Designing a minibinder against a Spirochaetales SLH domain-containing protein

How can a small helical protein cover a greasy surface while also satisfying the polar groups around it? That is the problem posed by this site on an SLH domain-containing protein from a Spirochaetales bacterium. Leucines, alanines and aromatic rings lie beside acids and amides, and a polar group that loses its water needs a partner in exchange.

The target sequence is: MRKSLVLLSVFLLTQLGQVFAQSNDLEDHFLAQKQADYATSAYFVLAAAGIVPATSTPEQAVSVLAGKHWGLPGTAQAAPITFGELSLLLMRAFQIPGGIFYTWFPNTRYAAHEIVYRGFVDSDWAPDRVLTPYETLQVLNAVLAWKDGRR

The starting binder is: ETVEEAAEYYRAVDPDDPYRVLAFLRLERAVYRVIEAYERALADPGSSPEEREALRRRLERARELLTELREHSGSRKLDQVIAAVDAALA

This is the structural model for those sequences.
């Protein structure tokens, strides 16, 4: 009985420490990547849009996409996020209006063109461009500024 | 990370910095963890009145910090977090 109580106490302390370390490690791990991973990028977008709680995991955030039918992968992948995927994710999550082609055929290519057209990026980035973490956050921050009426 | 630490980081990061979104999410996460802890304590018949009161004071302090940041930065996103704290304290 005493051994079971000690094991339960160690388990609970381990879970608490893991939760705090996991939260700080998520941002640090993301920023250390050469190429931004899809799942963590989706988490930042969905949490910033208020679609998932800030306490969500990247896996939970991507699971939410499976139910949305936005034309975006709904499973956690090791693959990096592309500009087209980020653009579509941003336009869907923040309800950014697109041109008539995007409105009828909301896909990564038309979304990327809209993000470039709106000036959220400084260059004519191709939809298949693999983004760095810094580039991913730059585009997200530009959209957030637009949503706040600061752009 | 505590609400105080996350609030200090958020205050220090330029609104136009790409890191601003990370600062906000860290702050929101810290606040929601206190909310969740308070709600668990309220739902647990084994929790002490001292624990509930300590968590309530942490939420009240969090509300003060969020209000100060809202007035300083002007960001409307903080209104949702303040509303969540107010709902938990009600």
């Amino acid at each position: 009985m005493r051994k079971s109580l000690v094991l339960l106490s160690v388990f609970l302390l381990t879970q608490l420490g893991q939760v705090f370390a996991q939260s700080n490690d998520l941002e640090d791990h993301f920023l250390a990547q050469k190429q931004a991973d899809y799942a963590t990028s989706a988490y930042f977008v969905l949490a910033a849009a208020g679609i998932v709680p800030a306490t969500s995991t990247p896996e939970q955030a991507v699971s939410v996409l499976a139910g949305k039918h936005w034309g975006l992968p709904g499973t956690a992948q090791a693959a990096p996020i592309t500009f087209g995927e980020l653009s579509l994710l941003l336009m869907r999550a923040f309800q950014i209006p697109g041109g008539i082609f995007y409105t009828w055929f909301p896909n990564t290519r038309y979304a990327a063109h809209e993000i470039v057209y709106r000036g959220f990026v400084d260059s004519d980035w191709a939809p298949d461009r693999v983004l760095t973490p810094y580039e991913t956050l730059q585009v997200l921050n530009a959209v957030l500024a637009w949503k706040d009426g600061r752009r | 990370e505590t609400v105080e630490e996350a609030a200090e980081y958020y205050r220090a990061v330029d609104p136009d910095d790409p890191y601003r979104v990370l600062a906000f999410l860290r702050l929101e996460r810290a606040v929601y963890r206190v909310i969740e802890a308070y709600e668990r304590a309220l739902a647990d018949p084994g929790s002490s009145p001292e624990e509930r009161e300590a968590l309530r004071r942490r939420l009240e302090r969090a509300r003060e910090l969020l209000t100060e940041l809202r007035e300083h930065s002007g960001s409307r996103k903080l209104d949702q977090v303040i509303a969540a704290v107010d709902a938990a304290l009600a």

Every structure and binding outcome described here comes from computational prediction, and none from measurement. At the start, the binder's helix 2 makes most of the contacts, helped by the preceding loop and by helix 4. Each variant is made from the best design so far, called the parent, and edits always refer to the binder.

The binder's Pro18, in helix 2, rests against the target's Tyr134, Leu137 and Gln138. What happens when P18G removes its ring?

Result: The modelled interface improves, and this variant becomes the parent. Gly18 and the binder's Asp16 make backbone hydrogen bonds to the target's Gln138, while Pro15 and Asp17 do likewise with its Asn141. The binder's Val21 loses contact with target Leu144. Removing the ring probably lets the main chain settle closer to the target's amides.

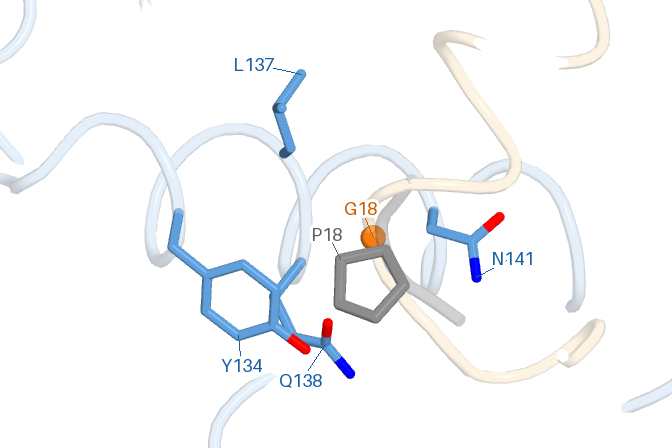
P18G beside target Tyr134, Leu137, Gln138 and Asn141, with the old side chain in gray, the new residue in orange and the target's residues in blue. Here and below, any dashes link polar atoms that lie close in one sampled model; the text counts only contacts that most of the models share.

In helix 4, Lys77 hydrogen-bonds to the backbone of the target's Ala48 and leans on its Leu144. Does shortening it with K77S matter?

Result: Computed binding stays about level, and the parent is kept. Ser77 only grazes the target. The binder's Ser75 loses a hydrogen bond to target Asp148, while its Tyr32 gains contact with target Pro53, which may offset the losses.

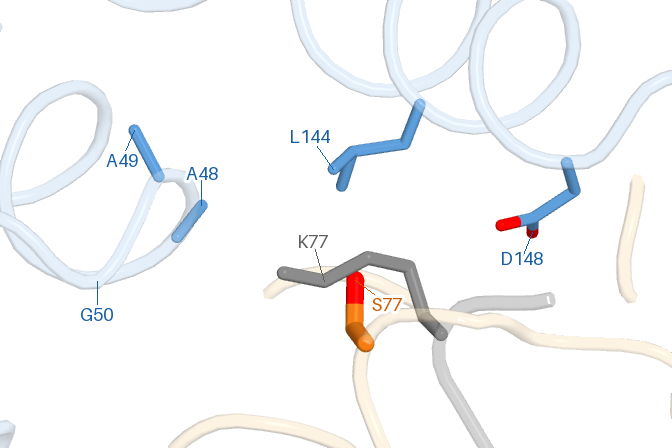
K77S near target Ala48, Leu144 and Asp148.

Val21 of helix 2 sits among the target's Leu137, Leu140 and Asn141. How does V21I, which adds a single carbon, fare?

Result: It is strongly disfavored by the calculation. Ile21 touches target Leu140 and Leu144, leaving Leu137 and Asn141, and the binder's Arg29 loses its packing against target Ala54. The space may be too tight for a larger branched side chain without shifting the helix.

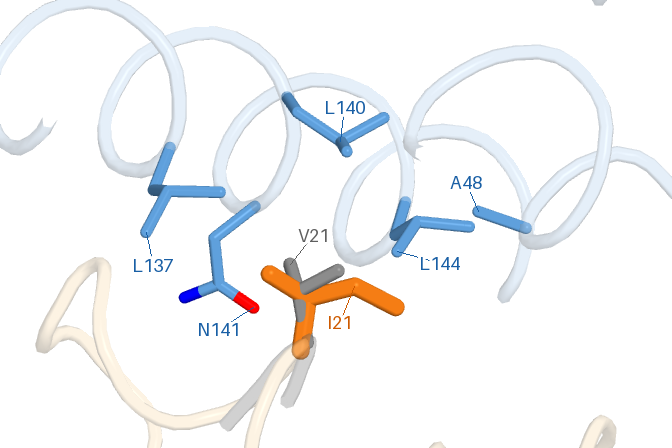
V21I among target Leu137, Leu140, Asn141 and Leu144.

Arg26, also in helix 2, lies against the target's Glu27. What follows when R26T makes it short and neutral?

Result: The edit is predicted to be harmless but brings no gain, so Arg26 stays. Thr26 hardly reaches Glu27, which suggests that this contact contributes little.

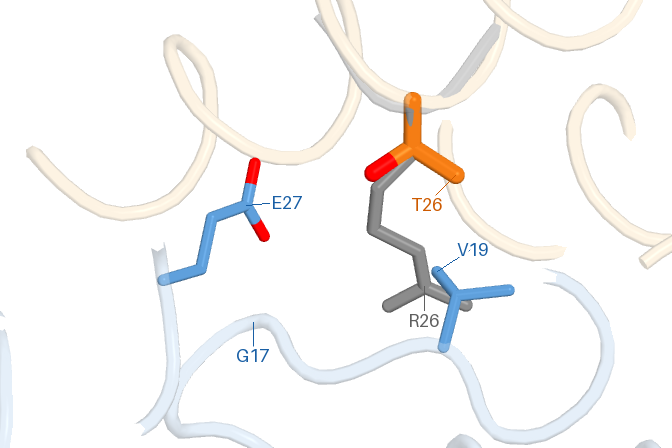
R26T near target Gly17, Val19 and Glu27, with the old binder laid onto the new pose.

Farther along helix 2, Arg33 just brushes the target's Val19, Gln22 and Ser23. What does an aromatic ring, R33F, do here?

Result: The modelled interface is about as good as before, and the parent stands. Phe33 does settle against target Val19 and Phe20, and the contacts do not explain why this brings no benefit.

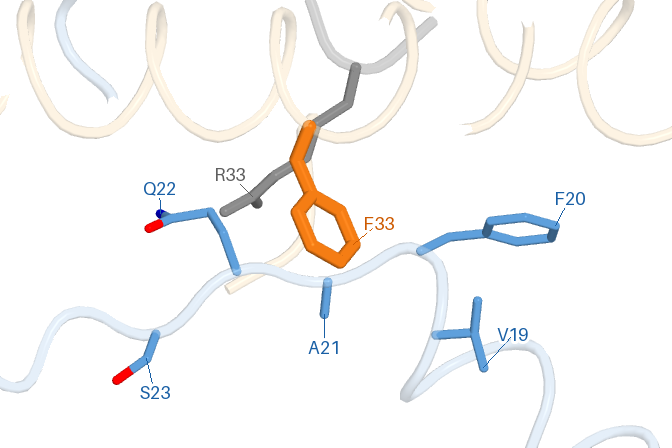
R33F beside target Val19, Phe20, Gln22 and Ser23.

In helix 2, Leu22 nestles against the target's Glu27, Leu31, Phe44 and Leu137. The binder's Arg29 forms a salt bridge with that Glu27, hydrogen-bonds to target Tyr43 and touches Ala54 and Thr55. What is the effect of L22Y/R29K?

Result: Computed binding goes down, and neither edit is kept. Tyr22 gains a hydrogen bond to target Asp28 but leaves Phe44 and Leu137. Lys29 keeps the salt bridge and bonds to the backbone of target Ser23, but gives up Tyr43 and Thr55. Either set of losses could be responsible.

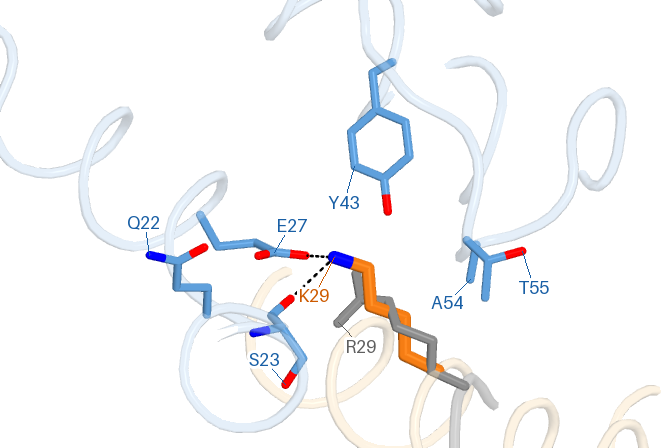
R29K among target Ser23, Glu27, Tyr43, Ala54 and Thr55.

The binder's Gly18 meets the target's Gln138 through a backbone hydrogen bond. How does the position respond to a small side chain, G18S?

Result: This variant is expected to be a much weaker binder. Ser18 touches target Tyr134, Leu137 and Gln138, as proline did, and backbone hydrogen bonds from the binder's Pro15, Asp16 and Arg76 disappear. Even a small side chain seems to prop the neighboring loop away from the target.

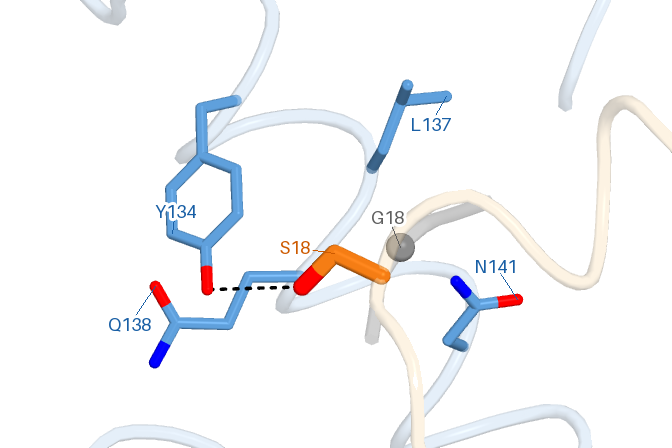
G18S beside target Tyr134, Leu137, Gln138 and Asn141.

Gln80 in helix 4 has no lasting contact with the target. Does the longer, charged side chain of Q80R change anything?

Result: The edit is predicted to be helpful and joins the parent. Arg80 hydrogen-bonds to the backbone of target Ala47 and Ala48. These lie near the end of a helix, where exposed carbonyl oxygens are likely to suit a positive hydrogen-bond donor. The binder's Lys77 trades its own bond to Ala48 for a salt bridge with target Asp148.

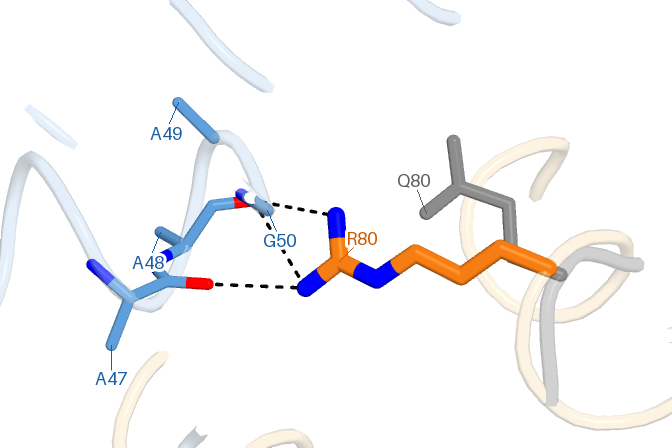
Q80R beside target Ala47, Ala48, Ala49 and Gly50.

Ala30 in helix 2 also lacks a steady partner on the target. What comes of lengthening it with A30Q?

Result: The calculation shows no real preference, so alanine remains. Contacts shift around the binder's Arg29 and Lys77, but Gln30 finds no partner either, probably because it lies outside the interface.

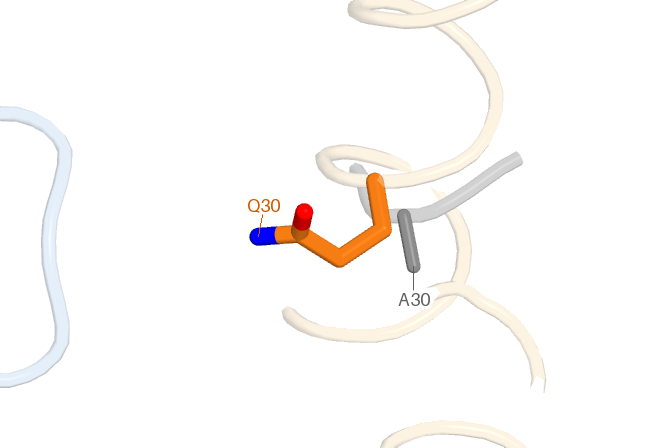
A30Q, with no target residue close enough to be drawn.

The binder's Gly18 bonds to target Gln138, while its Arg29 engages the target's Ser23, Glu27, Tyr43, Ala54 and Thr55. What if G18P/R29Y puts a ring at each position?

Result: The modelled interface deteriorates sharply. Pro18 resumes its old contacts, and the binder's Asp16 and Asp17 lose hydrogen bonds to target Gln138 and Tyr134, respectively. Tyr29 preserves the packing but loses the salt bridge to Glu27 and the bond to Tyr43. The earlier comparison with glycine suggests that proline bears some of the cost, while tyrosine's share is unknown.

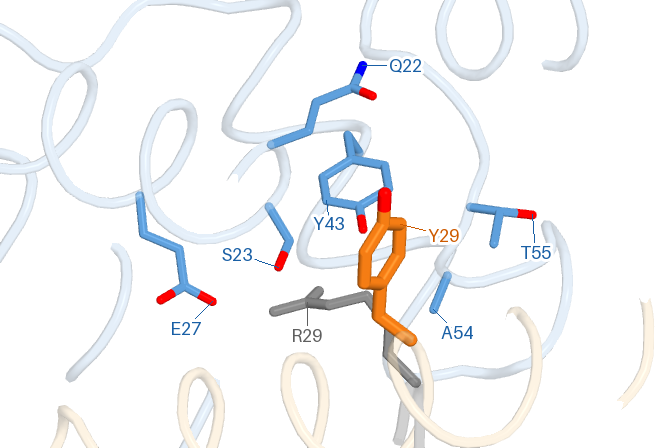
R29Y among target Ser23, Glu27, Tyr43, Ala54 and Thr55.

The parent's Arg80 reaches the backbone of target Ala47 and Ala48. How does a hydrophobic replacement, R80I, do beside these alanines?

Result: Computed binding goes down steeply. Ile80 makes no stable contact, and the binder's Lys77 loses its salt bridge to target Asp148. Isoleucine is shorter and its side chain cannot donate hydrogen bonds, which probably explains the drop.

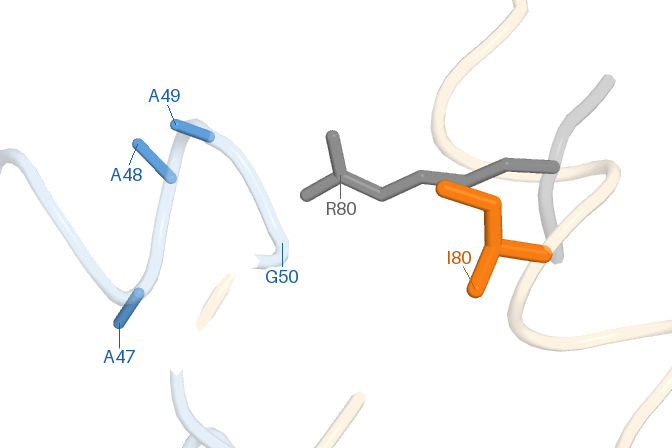
R80I near target Ala47, Ala48, Ala49 and Gly50.

Arg20 in helix 2 skims the target's Asn141. Arg76 in helix 4 lies against target Asp148, hydrogen-bonding through both backbone and side chain. Where does R20E/R76K lead?

Result: The pair is favored by the calculation and carried forward. Glu20 still only skims Asn141, and Lys76 keeps the packing and the backbone bond. The binder's Asp16 gains a salt bridge to target Arg150 and its Arg80 meets target Gly50, although Lys77 loses its salt bridge and Val21 leaves target Leu137. Reducing the binder's positive charge may ease the approach of Arg150, but neither edit can be credited alone.

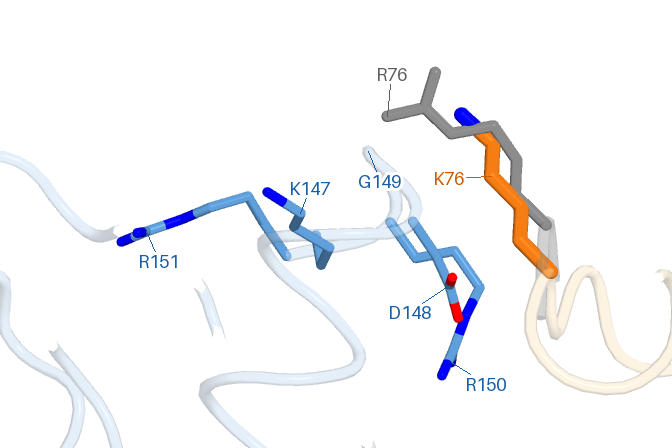
R76K beside target Lys147, Asp148 and Arg150.

Glu28 of helix 2 rests on the target's Ala54. What does reversing its charge with E28R bring?

Result: The edit is predicted to be very harmful. Arg28 keeps that contact and adds a hydrogen bond to the backbone of target Ala47, and the binder's Val21 and Leu25 gain packing. However, its Pro15 and Lys76 lose their backbone bonds, and Arg29 loses packing against target Ser23. Another positive charge at Ala47, already engaged by the binder's Arg80, may unsettle the pose.

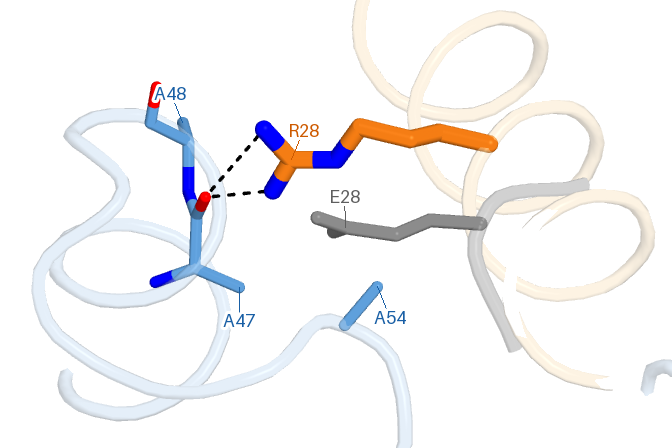
E28R near target Ala47, Ala48 and Ala54.

In this parent, Arg33 has no persistent target contact, and Lys76 touches target Asp148 and bonds to it through the backbone. What happens when R33Q/K76L removes both charges?

Result: Computed binding is essentially unchanged, and the parent is retained. Gln33 stays free, and Leu76 makes the same contacts as lysine, as seems reasonable for a bond supplied by the main chain.

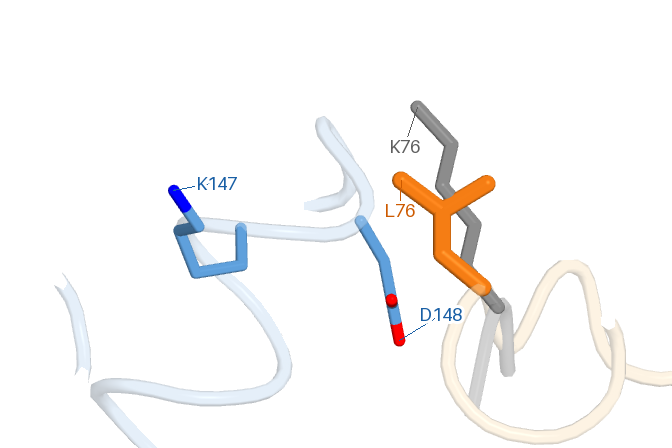
K76L beside target Lys147 and Asp148.

The binder's Arg80 now touches target Gly50 as well as bonding to Ala47 and Ala48. How does R80L fare, given that leucine suits a helix better than isoleucine does?

Result: A far weaker binder is expected, so arginine stays. Leu80 fails to hold any target contact, and a new bond from the binder's Arg29 to the backbone of target Ala54 does not compensate. Both hydrophobic replacements point to a need for reach and hydrogen bonding.

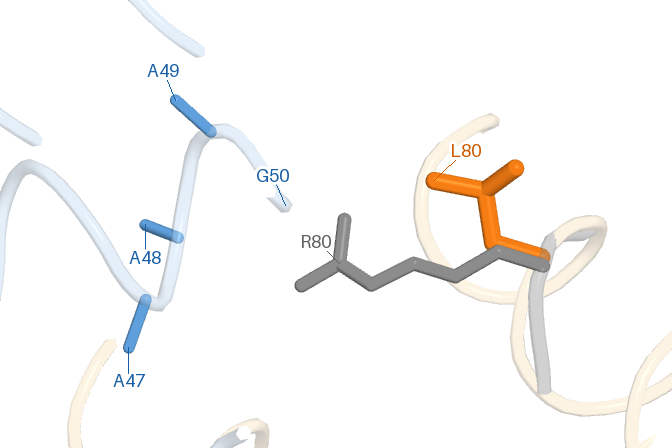
R80L near target Ala47, Ala48, Ala49 and Gly50.

The best design overall carries P18G/R20E/R76K/Q80R. The calculation strongly favors it over the start, and its interface is predicted with confidence.

Its sequence is: ETVEEAAEYYRAVDPDDGYEVLAFLRLERAVYRVIEAYERALADPGSSPEEREALRRRLERARELLTELREHSGSKKLDRVIAAVDAALA

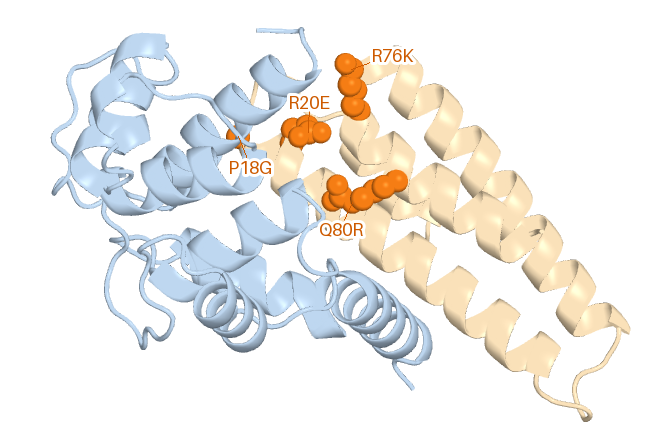
The whole final complex, with the target in pale blue, the binder in pale orange and the side chains that differ from the start as orange spheres.

What, then, does this target want? The predictions favor a hydrophobic center, with the binder's Tyr19, Val21, Leu22 and Leu25 covering the target's Leu31, Phe44, Ala47, Tyr134, Leu137 and Leu140. Beside it they favor glycine at binder position 18, which appears to let the backbone reach target Gln138 and Asn141, and arginine at 80 to bond with the backbone of target Ala47 and Ala48. The best model also pairs the binder's Arg29 with target Glu27 and Tyr43, and its Asp16 with target Arg150.

Binder positions 26, 30, 33, 76 and 77 are predicted to tolerate the replacements tried. The calculations argue against a side chain at 18, extra bulk at 21, arginine at 28 and a hydrophobic residue at 80. Less directly, since these edits came only in pairs, they also discourage replacing Leu22 or Arg29.